# Nanobody mutations against a Streptosporangiales phosphodiesterase

Target, a phosphodiesterase from Streptosporangiales (possibly a single domain): MRKTRAVSTDWRQEIERSGYYPGLVIDAVASALGDESAEAFVVHHEATFDPAMEMRRHITVLLLTATRLIVCHTDDHPADEPGGRPHASTTTDANQLGNIQSVALTRVVSDPANYAPGTLPSEAVLTIGLSVNWGSMANIDLEPASCSDDSCELDHGYTGAITAEPLTVRVSQAADGAESVANLLHFTSALSAATGR

Starting nanobody (VHH), numbered sequentially along the chain, as is the target: QVQLVETGGGLVQAGGSLRLSCAASGSTSSLNAMGWFRQAPGKEREFVATISKSGVFTYYADSVKGRFTISRDNGKNMVYLQMHSLKPEDTAIYYCAALTGGMTPVASYYEYWGQGTQVTVSS

Predicted structure:
């Protein structure tokens, strides 16, 4: 009998598969992780488009350890001035599990009249409400003309988390595959259970 | 080169309880998540529960949530499945599984499997 080929599913391999600055992203994540074990993770690569700006790609890495939620977000930036060089920025943030205010999961179900219990949703949206110390975006004035989608008017259009920008990850079966949706669901379940302790 | 051995299966009446044990031996230092799967006659193997390396994170199939509890003792290289309120539908061969990556309900990611232990729930 042939053995199923062992696939070591770890966060480094998933970042490599994204192809989005994998060396930069891996170094940032490894530095934040330190000696802890990644007990669960999500790697989500997406692109956004603004007719006034070129297409931009983002990668968001979420890792759970026994004590923390580690968030690593990497963006492209155009050159700051004519003749300058473009750059990428990577932000890593490590939050003690006790500092997480809320874990919200939105499930989008197609054809709800024929929904069978246990059916994988067509898309899932994880929104994480952190304490007010998340990033430097804890400002009152939230009129960002360049927040590309109106639905990306974070906190203003969606949740009651008004003092800090929430972390949002959206996956769909059509764009990201069924396994990505399933992975986000069980990651969310693990995170929600850990924060309710 | 990891070996997993399940024990604790048997015959129990509906509404009863049973505790399964899984002992891991060999090159266990690389193991991360562990889990339980089951297979009833004529059915595909289905996910039951998984637990992370630290034991802090667990995830359960909807069909067993609230009735089954997975736990582990890393000092003894043991994983347990405590089963309560057993139903005839729980009758299956229960398999312990392990992998080197983070926890997942997807069976194809699990690298190591035990031979299984039979659980039979009579009505």
């Amino acid at each position: 009998m042939r053995k199923t080929r062992a696939v070591s599913t770890d966060w480094r391999q998933e970042i490599e598969r994204s192809g989005y600055y994998p060396g930069l992203v891996i170094d940032a994540v490894a530095s934040a992780l330190g000696d802890e074990s990644a007990e669960a993770f999500v790697v989500h690569h997406e692109a956004t488009f603004d007719p006034a700006m070129e297409m931009r790609r983002h990668i968001t890495v979420l890792l759970l350890t026994a004590t923390r939620l580690i968030v690593c977000h990497t963006d492209d930036h155009p050159a700051d001035e004519p003749g300058g060089r473009p750059h990428a920025s990577t932000t890593t943030d490590a939050n003690q599990l006790g500092n997480i205010q809320s874990v919200a999961l939105t499930r989008v179900v197609s054809d709800p009249a024929n929904y069978a219990p246990g059916t994988l949703p067509s898309e899932a949206v994880l929104t994480i409400g952190l304490s007010v110390n998340w990033g430097s975006m804890a400002n009152i004035d939230l009129e960002p003309a360049s927040c590309s989608d109106d639905s990306c008017e974070l906190d203003h259009g969606y949740t009651g988390a008004i003092t800090a920008e929430p972390l949002t990850v959206r996956v769909s079966q059509a764009a990201d595959g069924a396994e990505s949706v399933a992975n986000l669901l069980h990651f969310t379940s693990a995170l929600s259970a850990a924060t309710g302790r | 080169q990891v070996q997993l051995v399940e024990t604790g299966g048997g015959l129990v009446q509906a509404g009863g309880s049973l505790r399964l044990s899984c002992a891991a031996s060999g090159s266990t230092s690389s193991l991360n998540a562990m889990g339980w799967f089951r297979q009833a006659p004529g059915k595909e193997r289905e996910f039951v529960a998984t637990i992370s390396k630290s034991g802090v994170f667990t995830y359960y199939a909807d069909s067993v949530k609230g009735r089954f509890t997975i736990s582990r003792d890393n000092g003894k290289n043991m994983v347990y499945l405590q089963m309560h309120s057993l139903k005839p539908e729980d009758t299956a061969i229960y398999y312990c599984a392990a992998l080197t990556g983070g926890m997942t309900p997807v069976a194809s990611y699990y690298e190591y499997w035990g031979q299984g232990t039979q659980v039979t729930v009579s009505s």

Binding was never measured; every structure and outcome here is a computed prediction.

## Trial 1: Thr104 to Leu

When introduced into this binder, Thr104 to Leu in CDR3 was predicted to impair binding. The mutation replaced a small hydroxyl-bearing side chain with a larger hydrophobic one. Neither version docked in a reliable position, so contacts could not explain the loss. The starting design remained the parent sequence, the best so far and the basis for the next trial.

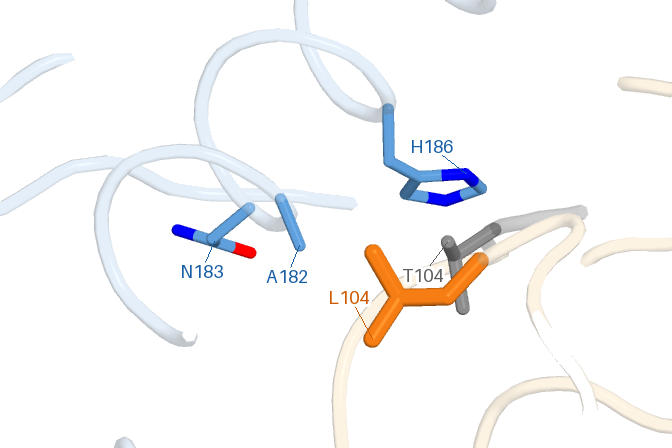
Thr104 to Leu near target Ala182, Asn183 and His186, with the old binder overlaid on the new pose (old side chain gray, new orange, target residues blue). In every panel, a dashed line is a polar contact in that particular model; the description keeps to bonds found in a majority of the models.

## Trial 2: Lys53 to Arg and Glu111 to Gln

Applied together, Lys53 to Arg in CDR2 and Glu111 to Gln in CDR3 were predicted to be detrimental to binding. The first kept a positive charge and the second removed a negative one. Placement on the target stayed uncertain, leaving no contacts to interpret, and both were dropped.

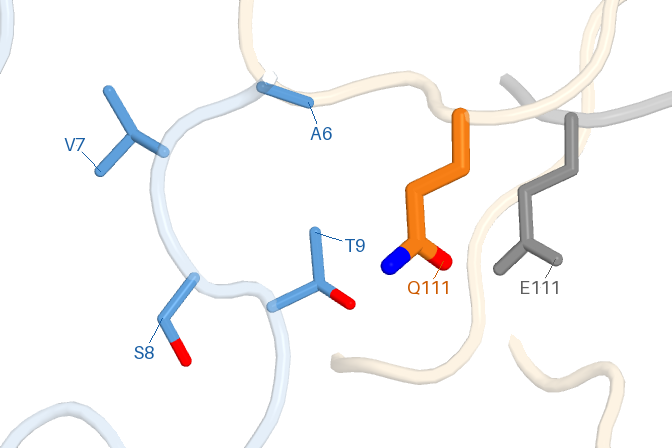
Glu111 to Gln, with target Ala6, Val7, Ser8 and Thr9.

## Trial 3: Ser54 to Tyr and Val56 to Leu

Scored Ser54 to Tyr with Val56 to Leu. Verdict: a predicted loss. Both mutations added bulk to CDR2, but the larger side chains did not give the binder a well-defined site. The parent sequence was retained.

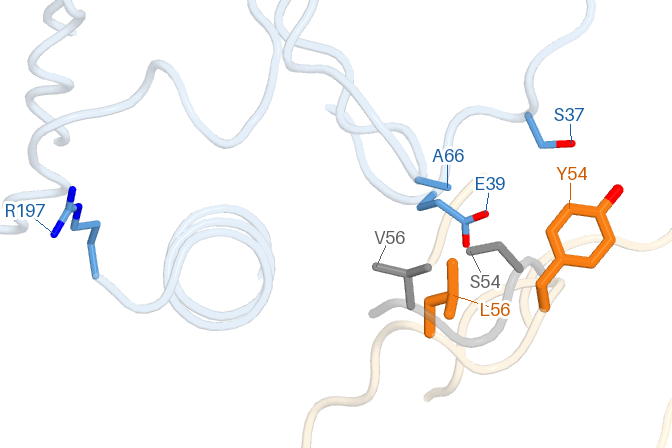
Ser54 to Tyr and Val56 to Leu, with target Ser37, Glu39, Ala66 and Arg197.

## Trial 4: Gly55 to Asp and Thr104 to Asn

Introducing Gly55 to Asp in CDR2 and Thr104 to Asn in CDR3 weakened predicted binding. Asp added a charge where the backbone had been most flexible, while Asn swapped one polar group for another. With the docking still unresolved, neither could be singled out, and both were discarded.

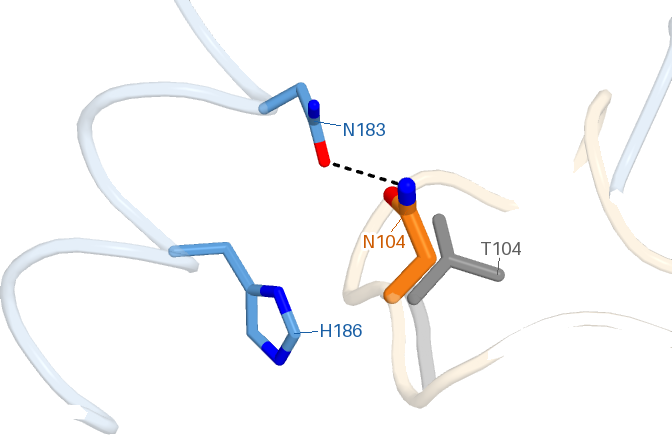
Thr104 to Asn, with target Asn183 and His186.

## Trial 5: Asn32 to Phe and Gly101 to Ala

In this binder, Asn32 to Phe in CDR1 and Gly101 to Ala in CDR3 were predicted to be unfavorable as a pair. They traded an amide for an aromatic ring and added a methyl group to a flexible position. No dependable interface appeared, and the parent sequence stood.

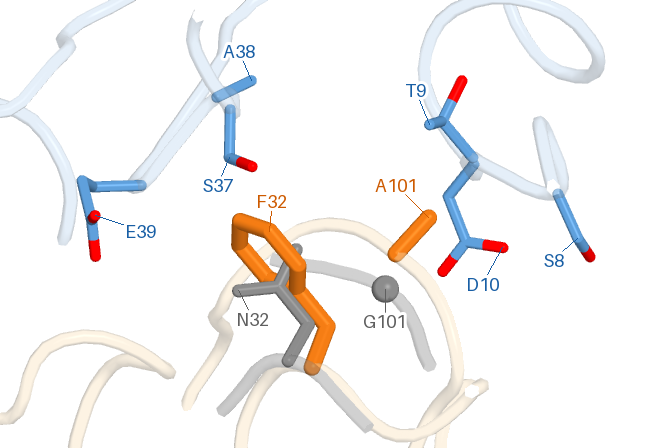
Asn32 to Phe and Gly101 to Ala, with target Ser8 to Asp10 and Ser37 to Glu39.

## Trial 6: Ser52 to Val

Scored Ser52 to Val in CDR2. Verdict: a loss in predicted binding. Valine cannot form the side-chain hydrogen bonds that serine can, though the uncertain poses could not show whether that mattered. Ser52 was kept.

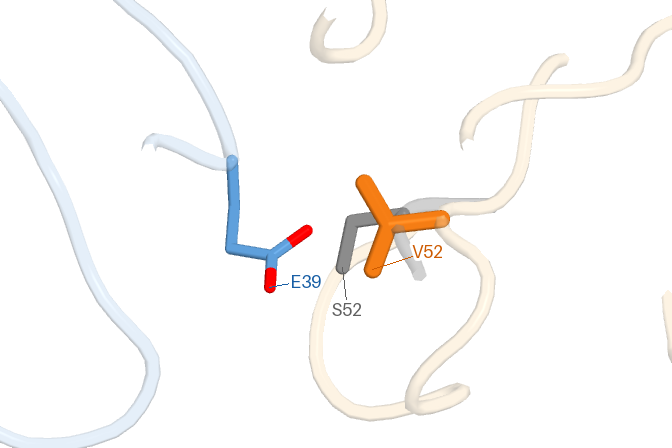
Ser52 to Val, with target Glu39.

## Trial 7: Gly55 to Asn

When introduced alone, Gly55 to Asn in CDR2 was predicted to impair binding. There was again no trustworthy pose. Since the variant carrying Asp here had also lost, the loop may depend on the backbone freedom of glycine, a tentative inference. Gly55 stayed.

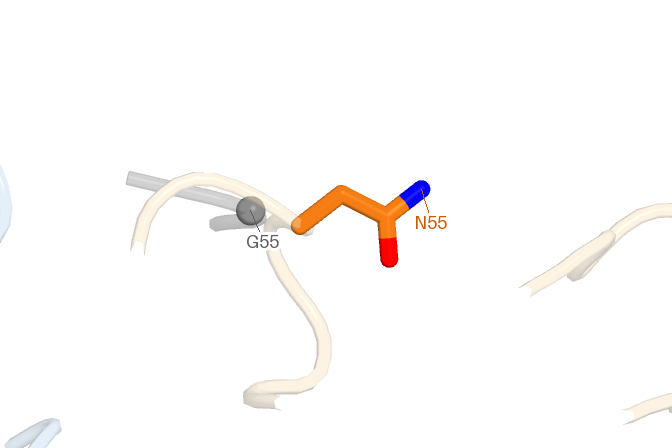
Gly55 to Asn, with no target residue close enough to be drawn.

## Trial 8: Ser54 to Asn and Gly102 to Lys

Applied to this binder, Ser54 to Asn in CDR2 and Gly102 to Lys in CDR3 were predicted to be detrimental. The pair enlarged a small polar residue and added a long, positively charged one. The binder still had no settled position that could explain the result, and neither mutation was kept.

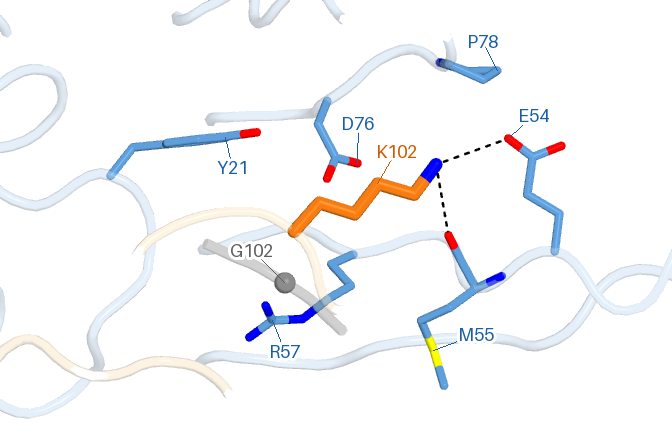
Gly102 to Lys among target Tyr21, Glu54, Met55, Arg57, Asp76 and Pro78, with the old binder overlaid on the new pose.

## Trial 9: Met103 to Phe

Scored Met103 to Phe in CDR3. Verdict: a predicted gain. Where the methionine version had no reliable pose, this one docked at a defined site. Phe103 lay against target Glu39 and Ala40 on a strand and His186 and Ala190 on a helix. Its backbone hydrogen-bonded to the backbone of Glu39 and also to His186.

Small alanine side chains leave a shallow hydrophobic surface, which a rigid ring probably covered better than flexible methionine. The Phe103 variant became the parent sequence.

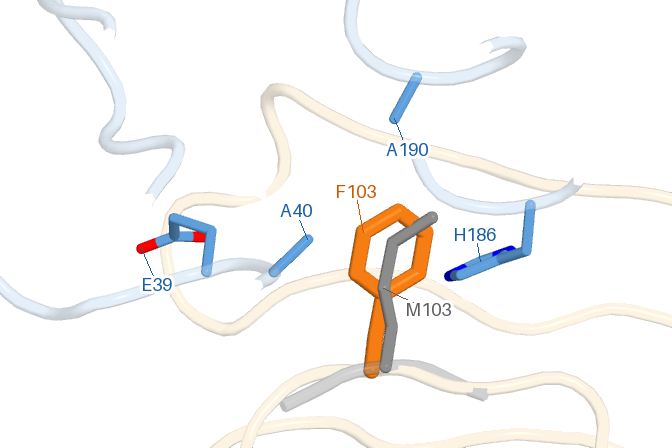
Met103 to Phe, with target Glu39, Ala40, His186 and Ala190.

## Trial 10: Phe57 to Arg and Phe103 to Asn

When introduced together, Phe57 to Arg in CDR2 and Phe103 to Asn in CDR3 were predicted to impair binding severely. In the parent sequence, Phe57 rested on target Glu39, Leu64, Thr65, Ala66, Ala190 and Ala194, a mostly nonpolar patch that shared Ala190 with the Phe103 site. With both rings replaced, the defined pose disappeared. Charged and polar groups probably suited this surface poorly, although their separate effects were unknown. Both phenylalanines were retained.

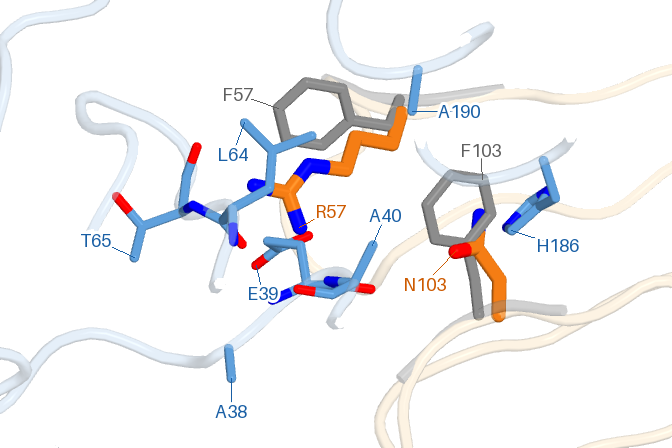
Phe57 to Arg and Phe103 to Asn, overlaid on the earlier pose, with target Ala38, Glu39, Ala40, Leu64, Thr65, His186 and Ala190.

## Trial 11: Ser52 to Asp and Gly101 to Met

Applied to this binder, Ser52 to Asp in CDR2 and Gly101 to Met in CDR3 were predicted to be highly detrimental. Ser52 had hydrogen-bonded to target Glu39, and Gly101 had only grazed target Thr9. The variant could no longer be placed reliably. Asp may have repelled the like-charged glutamate, or Met may have crowded the loop around Thr9. Neither was carried forward.

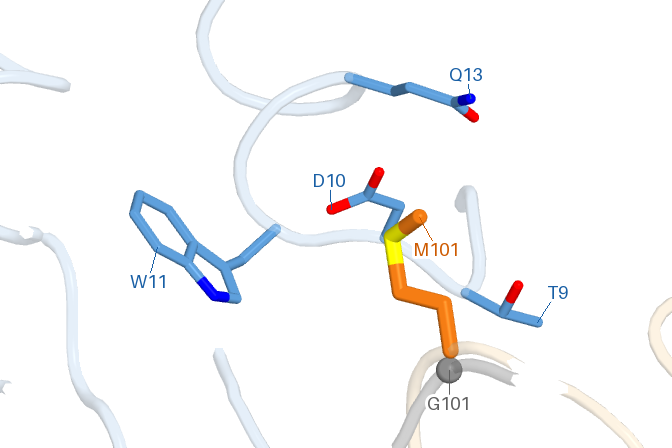
Gly101 to Met, overlaid on the earlier pose, with target Thr9, Asp10, Trp11 and Gln13.

## Trial 12: Ser54 to Ala and Phe103 to Tyr

Scored Ser54 to Ala in CDR2 with Phe103 to Tyr in CDR3. Verdict: a large predicted loss. Ser54 had hydrogen-bonded to target Glu39 through both its backbone and its side chain, and Ala removed the hydroxyl. Tyr added a hydroxyl to the ring beside target Ala40 and Ala190, where it may have lacked room or a partner. Either change could account for the loss of a clear pose, and the parent sequence was unchanged.

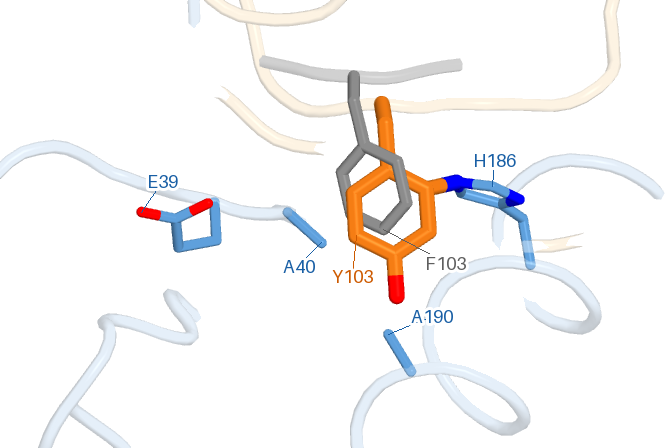
Phe103 to Tyr, with target Glu39, Ala40, His186 and Ala190.

## Trial 13: Phe57 to Val and Tyr109 to Asn

Introducing Phe57 to Val in CDR2 and Tyr109 to Asn in CDR3 sharply weakened predicted binding. Tyr109 had packed against target Val7 and Thr9 while hydrogen-bonding to the Val7 backbone and to Glu179, linking a loop to the helix. Asn was probably too short to span that gap, and Val, though hydrophobic, could cover less of the Leu64 patch than Phe. Docking became uncertain, and the pair was rejected without either mutation being tested alone.

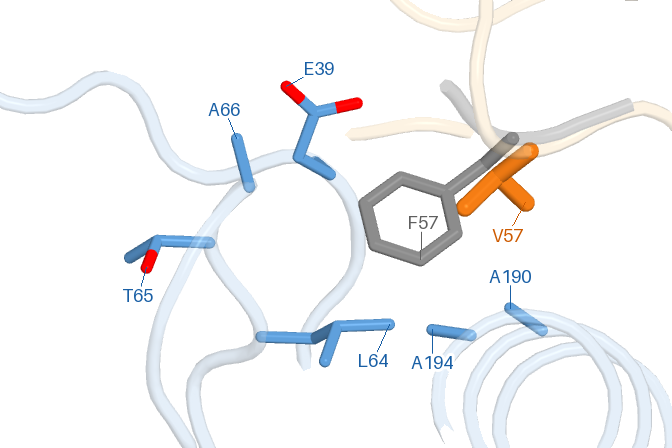
Phe57 to Val, with target Glu39, Leu64, Thr65, Ala66, Ala190 and Ala194.

## Trial 14: Leu99 to Asn and Val106 to Ile

Applied to this binder, Leu99 to Asn and Val106 to Ile, both in CDR3, were predicted to be beneficial. Position 99 only brushed target Thr9 before and after. Val106 had just reached target Glu179, whereas Ile106, one carbon larger, packed along the helix against Glu179, Ala182 and Asn183. Elsewhere, binder Glu111 gained a hydrogen bond to Thr9, and binder Gly102 lost its backbone bond to that residue.

Fuller packing on the helix was a plausible explanation, but the pairing left the credit unassigned. Both mutations entered the parent sequence.

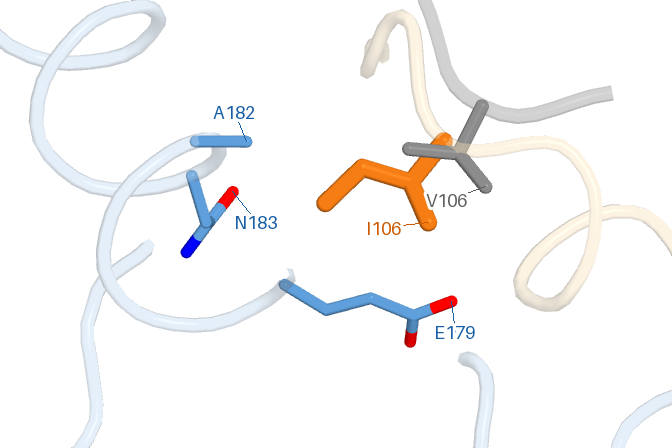
Val106 to Ile, with target Glu179, Ala182 and Asn183.

## Trial 15: Phe103 to Met and Ile106 to Thr

Scored Phe103 to Met with Ile106 to Thr, both in CDR3. Verdict: a large predicted loss. The first removed the ring from target Ala40, His186 and Ala190, and the second put a smaller, more polar residue where Ile had met the helix. The pose became unreliable, as in every earlier design with Met103, though Thr106 may have contributed. Phe103 and Ile106 stayed.

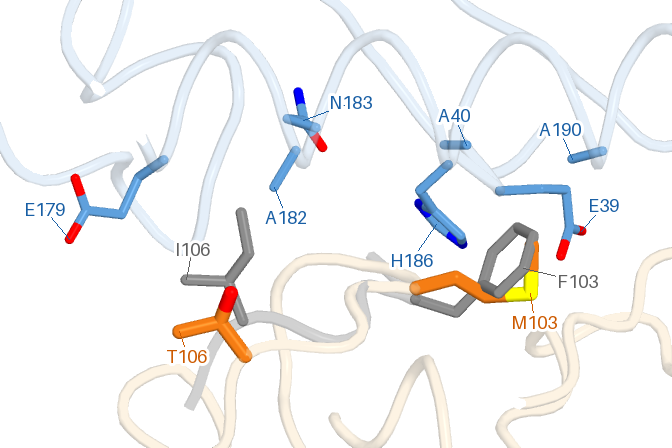
Phe103 to Met and Ile106 to Thr, with target Glu39, Ala40, Glu179, Ala182, Asn183, His186 and Ala190.

## Trial 16: Gly102 to Ser

When introduced into this binder, Gly102 to Ser in CDR3 was predicted to improve binding greatly. Glycine had made only glancing contact with target Thr9 and Glu39. Serine packed against target Phe41 and hydrogen-bonded to its backbone. Binder Asn32 shifted its hydrogen bond from the backbone of Ala38 to that of Glu39 and packed against Glu39. Binder Ile106 gained contact with target His186, while binder Tyr59 lost it.

A short hydroxyl side chain probably fitted close enough to the strand to secure CDR3 there. The long Lys had not helped at this position, albeit in an earlier background and with a second mutation. Ser102 joined the parent sequence.

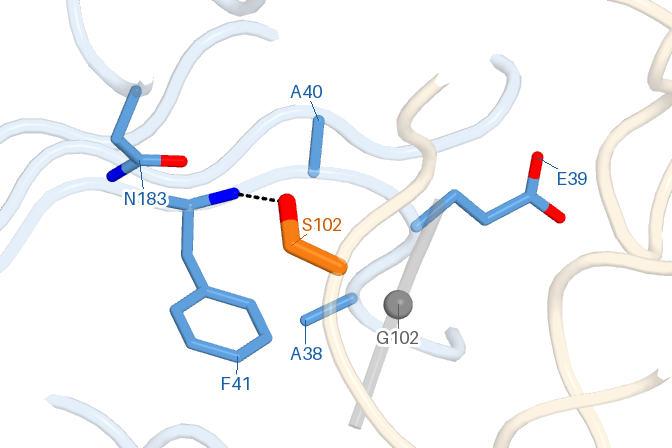
Gly102 to Ser, with target Ala38, Glu39, Ala40, Phe41 and Asn183.

## Trial 17: Thr104 to Tyr

Applied to this binder, Thr104 to Tyr in CDR3 was predicted to be strongly detrimental. Threonine had made only marginal contact with target His186. Tyrosine packed against Ala40, Asn183, His186 and Phe187 and hydrogen-bonded to the Phe41 backbone. Binder Lys53 gained a backbone hydrogen bond to Glu39 and binder Tyr59 engaged His186, while binder Asn32 lost its packing against Glu39.

These mostly added contacts did not explain the loss. Leu and Asn had also appeared here in losing variants, so the compact, branched threonine may have supported the shape of the loop. Thr104 was retained.

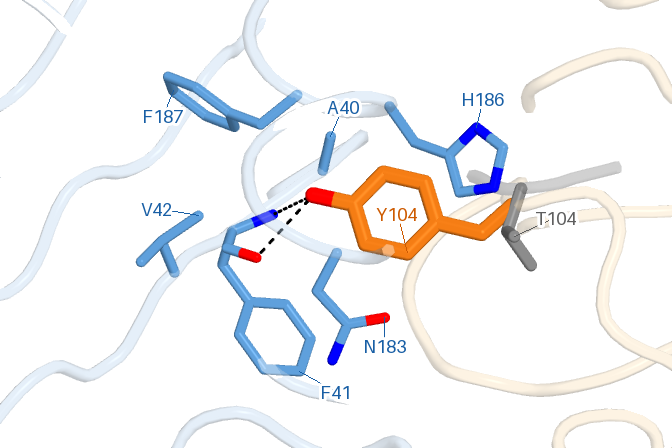
Thr104 to Tyr, with target Ala40, Phe41, Val42, Asn183, His186 and Phe187.

## The resulting design

The best design came from trial 16 and carried Leu99 to Asn, Gly102 to Ser, Met103 to Phe and Val106 to Ile, all in CDR3. It was predicted to bind far better than the starting design, with moderate confidence in the modelled interface.

Final sequence: QVQLVETGGGLVQAGGSLRLSCAASGSTSSLNAMGWFRQAPGKEREFVATISKSGVFTYYADSVKGRFTISRDNGKNMVYLQMHSLKPEDTAIYYCAANTGSFTPIASYYEYWGQGTQVTVSS

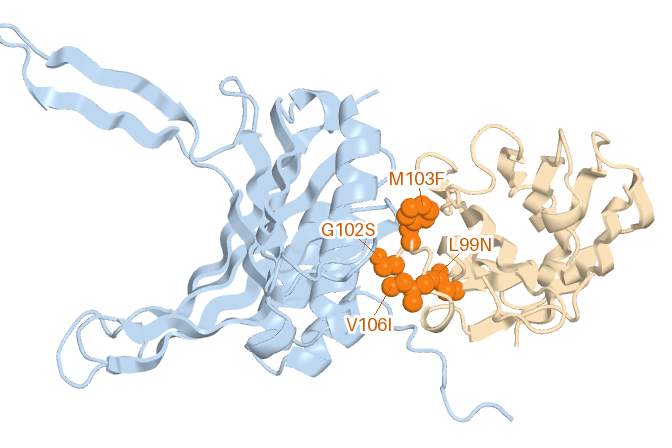
The whole final complex, with the target pale blue, the binder pale orange and side chains that differ from the start as orange spheres.

## What this target wants from a binder

The predictions favored hydrophobic cover between the target's Glu39 to Phe41 strand and its Glu179 to Ala194 helix. Binder Phe103 sat on Ala190, and Phe57 extended across Leu64, Thr65, Ala190 and Ala194, with Val56 on Ala66. Binder Pro105 and Ile106 supplied nonpolar packing against His186.

Along the strand, they favored small, uncharged hydrogen-bonding groups. Target Glu39 was the hub, engaging binder Ser52 and Ser54 and, through its backbone, Asn32 and the Phe103 backbone. Ser102 bonded to the Phe41 backbone. Further polar contacts came from binder Tyr109 to target Glu179, and from binder Thr100, the Gly101 backbone and Glu111 to target Ser8.

The predictions argued against replacing the rings at binder positions 57, 103 and 109, placing an acid beside Glu39, enlarging Gly55 or Gly101, and adding bulk at Thr104, even when it made more contacts. Most of these warnings came from paired mutations or uncertain poses. The clearest single-mutation preferences were Phe at 103, Ser at 102, and Thr over Tyr at 104.